# Editing a minibinder against a Flaviflexus thioredoxin family protein

A tryptophan sits in a loop just ahead of the paired cysteines of the target, a thioredoxin family protein from Flaviflexus. Its broad ring belongs to a site built from loops and helices, where nonpolar and charged side chains lie close together.

Target sequence: MSCEALFFTAPWCDPCRQAAPIFSEVMREANLPSTIVDVDLTPDLADRFGVERLPTLVIVSDGVLRGSLTGSRPKAEVRSFVDSALGEVDPPVLPTVAD

Starting minibinder, 90 residues: SNESIGEQMLRFRRRFLELLAELERYDPEVAARYEDDVAESRELAELYEAKGGRLDPAEERRVRRMAFKLGAFIDEIEARLAELKAAEAQ

Folding the sequences together gives this model.
Amino acid sequence: MSCEALFFTAPWCDPCRQAAPIFSEVMREANLPSTIVDVDLTPDLADRFGVERLPTLVIVSDGVLRGSLTGSRPKAEVRSFVDSALGEVDPPVLPTVAD
Amino acid sequence: SNESIGEQMLRFRRRFLELLAELERYDPEVAARYEDDVAESRELAELYEAKGGRLDPAEERRVRRMAFKLGAFIDEIEARLAELKAAEAQ
């Protein structure tokens, strides 16, 4: 089973600067592959996952959206979100990314 | 939904202006800090409407950037208003 994180950001986003080190730390602790997505460079991904706010952290497993967390959040909240998305609670069924 | 990025920007701009007007009643100095953003959002709203939503790629990037900035401003102002209202209720 393949899980990964997408961190939606932009260089002009001040809250993203606060969130980035927290995101990086939680991803490292969770041993979760992650990608930083610049919404100016890759708008299709933001559209596909319905991302309207920055920063937004999205967890995807086998092309299925497991959950999203919007805003700059304390580390404990980000960690709790990631743990829930990875397997303790099934998230609502959301639009999938299809090949 | 099938909402375009320009339609999202217009929707966020309406909410932003509503919130900003409310913030001005509580804290006009902080509200005034958004003056340049208000002007830029108006320029982009007028551009989007004048072109019937048919933007070239550079214009679309400006509109997308504004949509995300407005979303951030909405979140900031809502949080500030909640603090100010809680303090007033004491």

Every structure and every effect on binding described here was computed with a predictive model, and none was measured.

The starting binder faced the target's tryptophan, Trp12, with its third helix, while its first helix lay beside target Glu52 and Arg53. All edits were made in the binder, and each mutant was compared with the template, meaning the best design up to that point.

## Asparagine in place of Asp75

Asparagine at position 75 was predicted to destabilize the complex. The original aspartate, in helix 3, formed a salt bridge with target Arg53, whereas the mutant could not be placed reliably on the target. Asparagine is similar in size but neutral, so the lost charge was the likely cause.

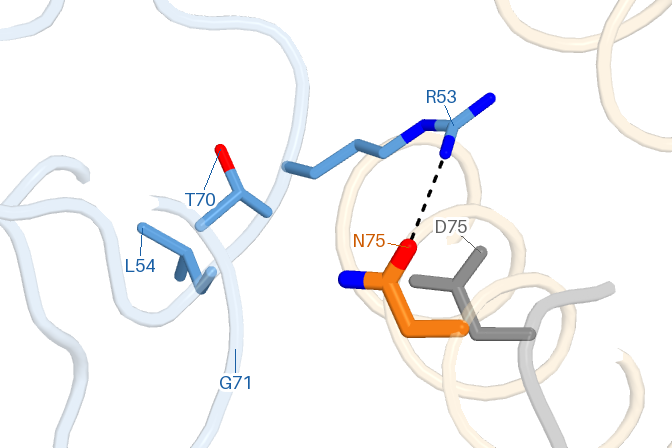
Asparagine (orange) in place of binder Asp75 (gray), with target Arg53, Leu54, Thr70 and Gly71 in blue. Throughout, dashed lines are the polar contacts of just the one model drawn; the discussion ignores those that don't recur across predictions.

## Arginine in place of Phe68

Arginine at position 68 was expected to reduce affinity sharply. From helix 3, the phenylalanine had nestled among target Trp12, Val39 and the loop from Val51 to Leu54. No dependable binding mode emerged with arginine, probably because a charge is costly to bury among mostly nonpolar neighbors.

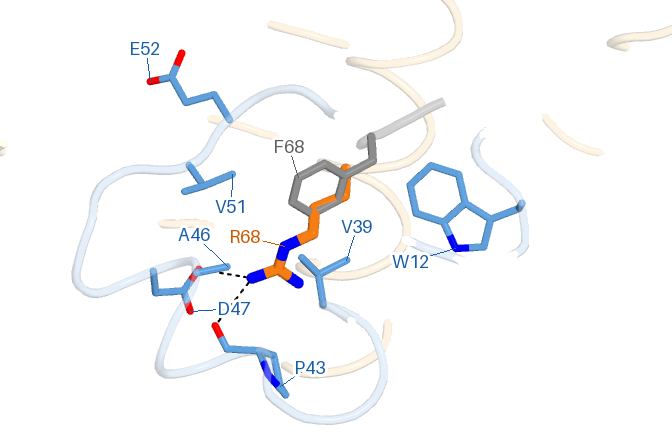
Arginine in place of binder Phe68, with target residues including Trp12, Val39 and Val51.

## Valine in place of Arg11 and leucine in place of Arg65

Together, valine at 11 and leucine at 65 were predicted to destabilize the complex severely. In the template, Arg11 of helix 1 paired with target Glu52, while Arg65 of helix 3 paired with target Asp40 and leaned against Trp12. Neither replacement could form a salt bridge, and the binder's position became uncertain. This mutant alone could not apportion the blame.

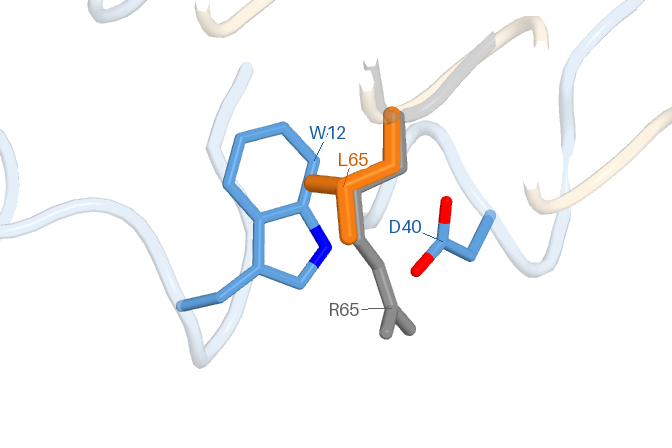
Leucine in place of binder Arg65, superimposed on the template's pose beside target Trp12 and Asp40.

## Methionine in place of Arg65

Expected affinity fell with methionine at position 65. A long, flexible side chain might have imitated the arginine's contact with target Trp12, but it offered no charge to Asp40. That explanation remained an inference, since the mutant had no trustworthy pose.

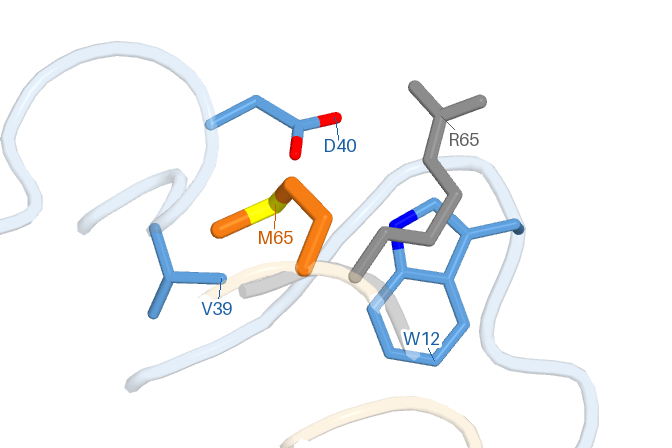
Methionine in place of binder Arg65, near target Trp12, Val39 and Asp40.

## Aspartate in place of Phe12 and arginine in place of Phe68

A large loss of affinity was predicted for aspartate at 12 combined with arginine at 68. Binder Phe12, in helix 1, had rested against target Glu52 and Arg53, next to the pocket occupied by binder Phe68. With both rings gone, no clear arrangement emerged. The arginine had been very damaging alone, so the aspartate's effect stayed unknown.

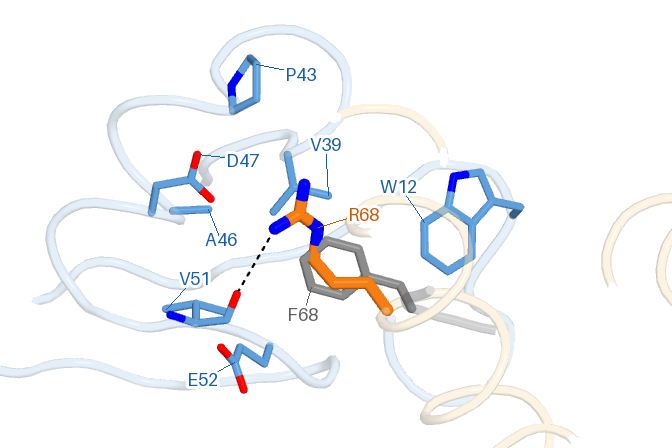
Arginine in place of binder Phe68 in the double mutant, with target residues including Trp12, Val39 and Glu52.

## Leucine in place of Arg65

On its own, leucine at 65 was predicted to destabilize the complex greatly. The template's contacts with target Trp12 and Asp40 gave way to an unresolved pose. This edit was therefore sufficient for a loss like that of the earlier pairing with valine at 11.

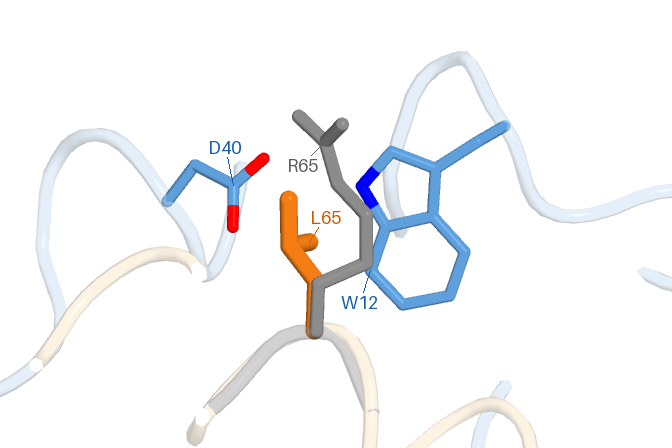
Leucine in place of binder Arg65, overlaid on the template's pose with target Trp12 and Asp40.

## Leucine in place of Phe68

Leucine at 68 was expected to reduce affinity. The mutant's contacts could not be assigned, but a smaller side chain probably failed to span the space between target Trp12, Val39 and Leu54 as the ring had. The penalty was milder than with arginine, consistent with a preference for nonpolar groups.

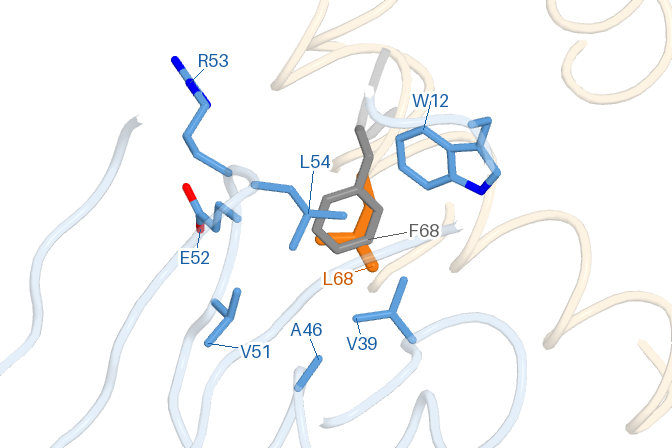
Leucine in place of binder Phe68, with target residues including Trp12, Val39 and Leu54.

## Phenylalanine in place of Arg65

Strong destabilization was predicted with phenylalanine at 65. An aromatic ring could in principle take over the arginine's packing against target Trp12, yet no convincing pose appeared. The result again pointed to the missing salt bridge with target Asp40.

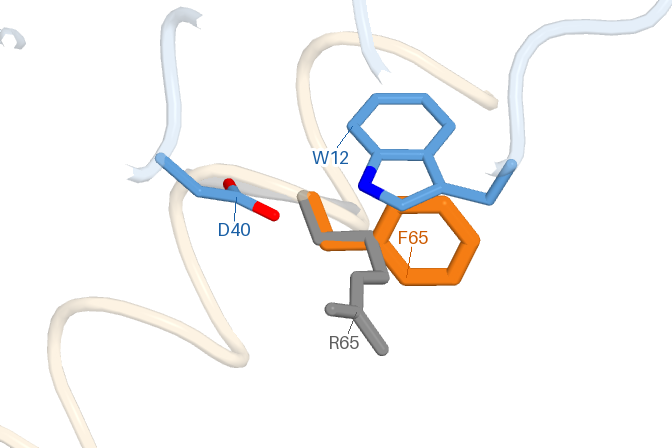
Phenylalanine in place of binder Arg65, laid onto the template's pose near target Trp12 and Asp40.

## Isoleucine in place of both Arg61 and Phe68

Isoleucines at 61 and 68 were expected to reduce affinity. Arg61, in helix 3, had only grazed target Asp40, whereas Phe68 had packed extensively. Losing the ring was the likelier cause, although the edits were not separated and the mutant's placement was unreliable.

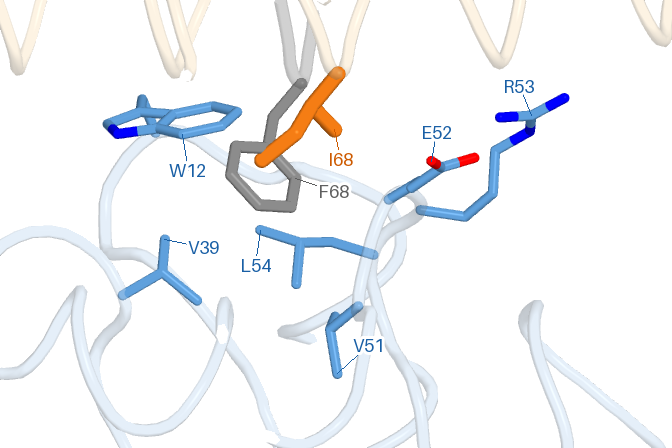
Isoleucine in place of binder Phe68, with target residues including Trp12, Val51 and Leu54.

## Valine in place of Ala72

Valine at position 72 was predicted to stabilize the complex. The alanine, one turn along helix 3 from Phe68, had made no persistent contact, but valine reached target Pro15. The added nonpolar packing apparently outweighed the loss of contact between binder Phe68 and target Arg53. This mutant became the template.

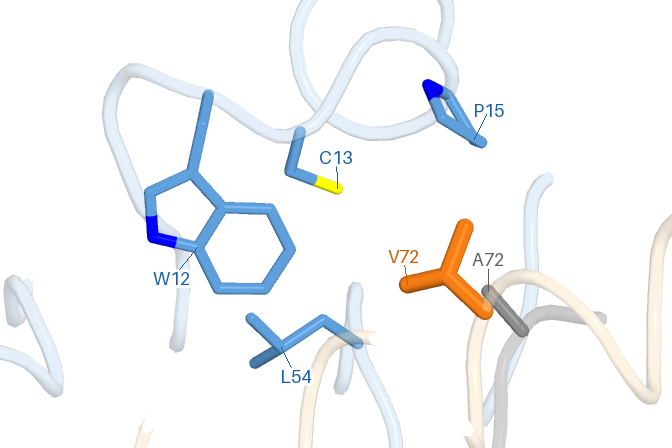
Valine in place of binder Ala72, near target Trp12, Cys13, Pro15 and Leu54.

## Valine in place of Arg11

On the new template, valine at 11 was expected to reduce affinity. It replaced the salt bridge to target Glu52 with no lasting contact, and binder Phe12 also parted from that glutamate. Binder Glu3 no longer lay near it either, but any relief from repulsion seemed too small to compensate.

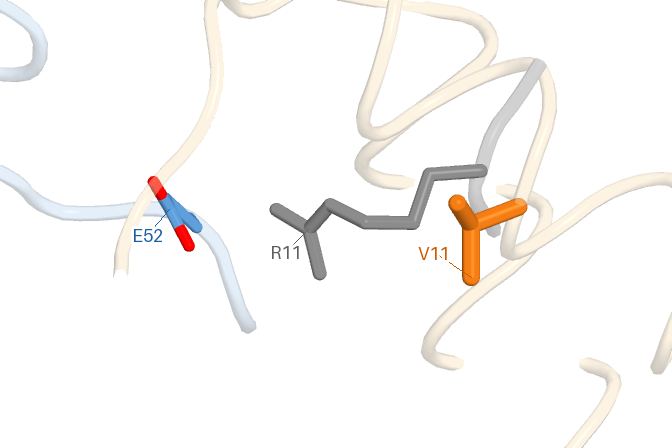
Valine in place of binder Arg11, with target Glu52.

## Leucine in place of Phe68, with Val72 present

Leucine at 68 was predicted to destabilize this complex too. It kept the ring's contacts with target Val39 and Glu52 and added Arg53, but lost Trp12, Val51 and Leu54. Among other shifts, binder Arg64 reached target Asp47 and binder Val72 reached target Cys13, while binder Arg11 lost its salt bridge and binder Glu76 neared the like charge of target Asp14. The ring thus appeared to help seat the whole interface.

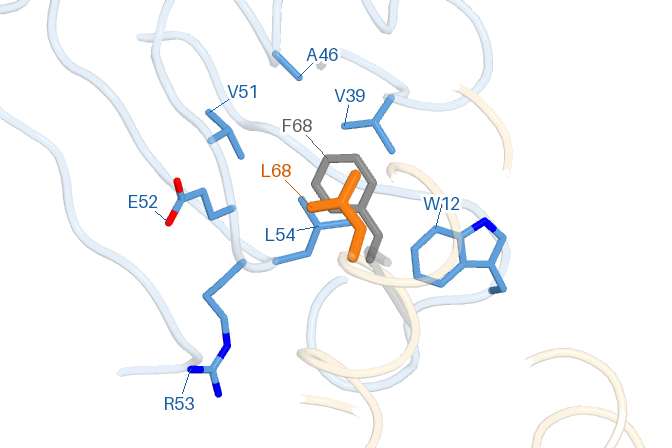
Leucine in place of binder Phe68, with target residues including Val39, Glu52 and Arg53.

## Arginine in place of Gln8

Arginine at position 8 was expected to enhance affinity. The glutamine, in helix 1, had lain against target Glu52, and arginine kept that packing while adding a salt bridge. Charge pairing plausibly explained the gain, even though binder Phe12 lost touch with the same glutamate. Arg8 joined Val72 in the template.

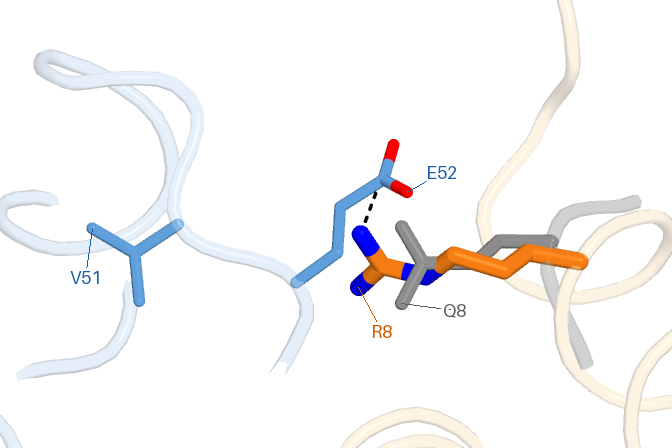
Arginine in place of binder Gln8, beside target Val51 and Glu52.

## Leucine in place of Val72

Predicted affinity was essentially unchanged with leucine at 72. In this template, valine touched target Trp12, Pro15 and Leu54, and leucine exchanged the Leu54 contact for one with target Cys13. The trade appeared even, and valine was retained.

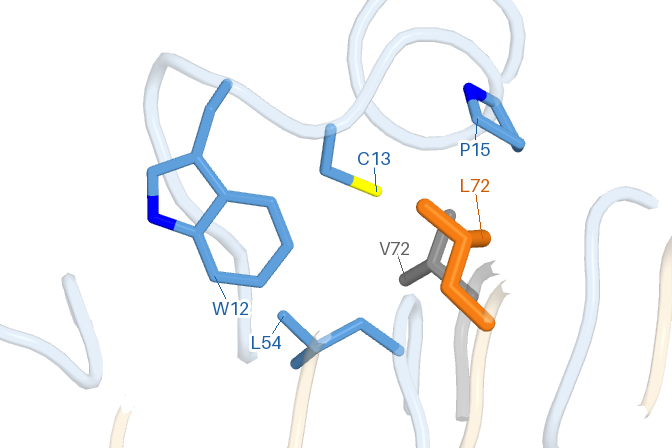
Leucine in place of binder Val72, near target Trp12, Cys13, Pro15 and Leu54.

## Phenylalanine in place of Arg65, with Arg8 and Val72 present

Phenylalanine at 65 was again expected to reduce affinity steeply. This time its contacts could be read: the ring lay against target Trp12 and Asp40, and the arginine's salt bridge to Asp40 was gone. Packing seemed a poor substitute for that charge pair.

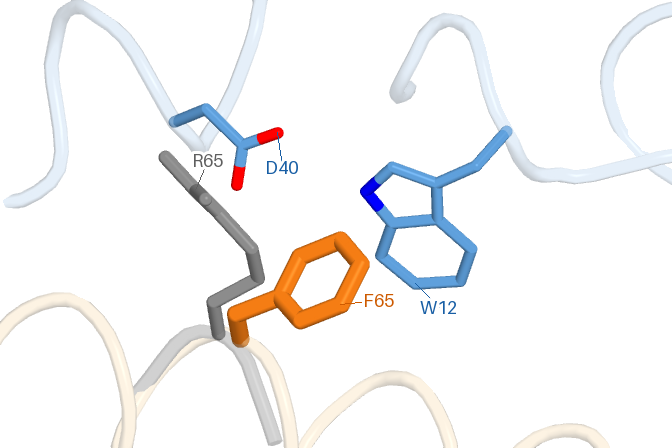
Phenylalanine in place of binder Arg65, with target Trp12 and Asp40.

## Aspartate in place of Gly71

With aspartate at 71, the complex was predicted to be far less stable. The glycine, in helix 3, had made a backbone hydrogen bond to target Arg53, and the mutant found no well-defined pose. Although aspartate can pair with arginine, it may have crowded this close approach or been repelled by target Glu52.

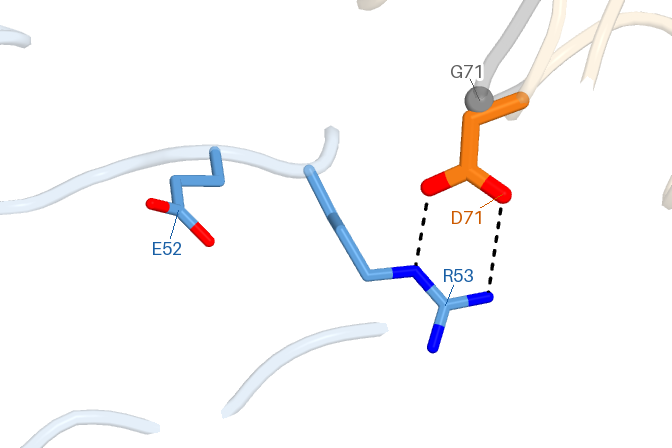
Aspartate in place of binder Gly71, beside target Glu52 and Arg53.

## Leucine in place of Val30 and alanine in place of Glu76

Leucine at 30 and alanine at 76 were jointly expected to enhance affinity. Position 30, in helix 2, had no regular contact with the target before or after. Glu76, in helix 3, had sat near target Asp14, and alanine removed that like charge without forming contacts of its own. Relief of repulsion was a plausible reason, but neither edit was tested alone. Both entered the template.

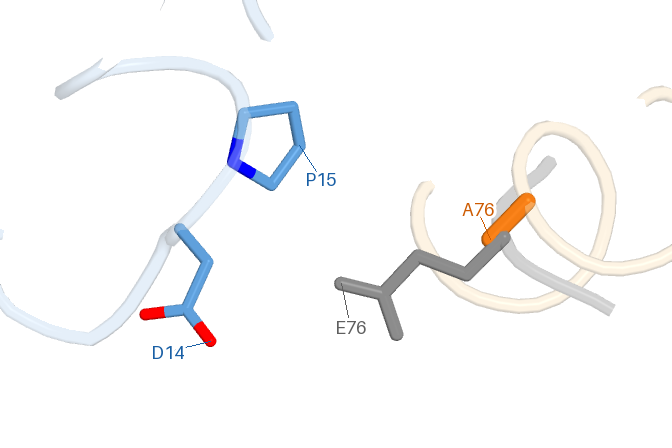
Alanine in place of binder Glu76, near target Asp14 and Pro15.

## Histidine in place of Phe68

Histidine at 68 was predicted to destabilize the complex severely. It still touched target Trp12 and Val39 but lost Val51, Glu52 and Leu54. Its smaller, more polar ring apparently could not bridge the pocket.

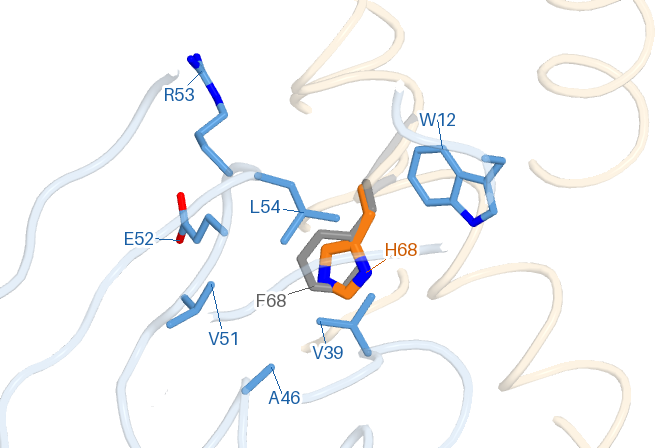
Histidine in place of binder Phe68, with target residues including Trp12, Val39, Val51 and Leu54.

## The final design

The best design carried arginine in place of Gln8, leucine in place of Val30, valine in place of Ala72 and alanine in place of Glu76. Together these edits were expected to enhance affinity greatly over the start, and the interface was modelled with confidence.

Final sequence: SNESIGERMLRFRRRFLELLAELERYDPELAARYEDDVAESRELAELYEAKGGRLDPAEERRVRRMAFKLGVFIDAIEARLAELKAAEAQ

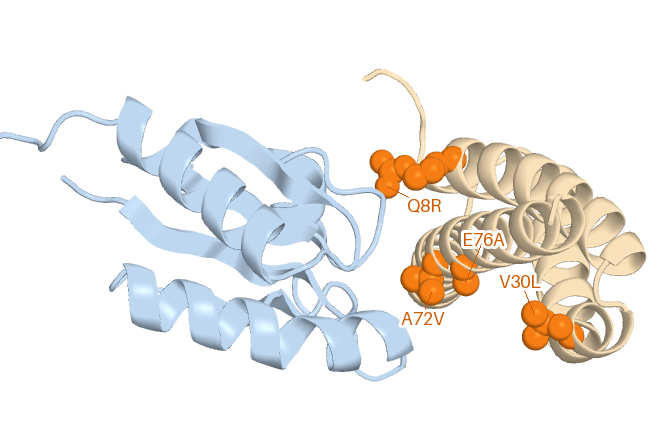
The final complex, with the target pale blue, the binder pale orange and the side chains that differ from the start as orange spheres.

## What this target wanted from a binder

The predictions favored phenylalanine at binder position 68, spanning target Trp12, Val39, Val51 and Leu54, and valine or leucine at 72, against target Trp12 and Pro15. Around this nonpolar center they favored complementary charges: arginine at 65 for target Asp40, arginines at 8 and 11 for target Glu52, and aspartate at 75 for target Arg53. Binder Arg64 paired with target Asp47 and binder Lys69 touched target Trp12, though neither position was varied.

The predictions argued against smaller or more polar residues at 68, neutral replacements at 11, 65 or 75, and aspartate in place of binder Gly71. More tentatively, they favored keeping negative charge at position 76 away from target Asp14.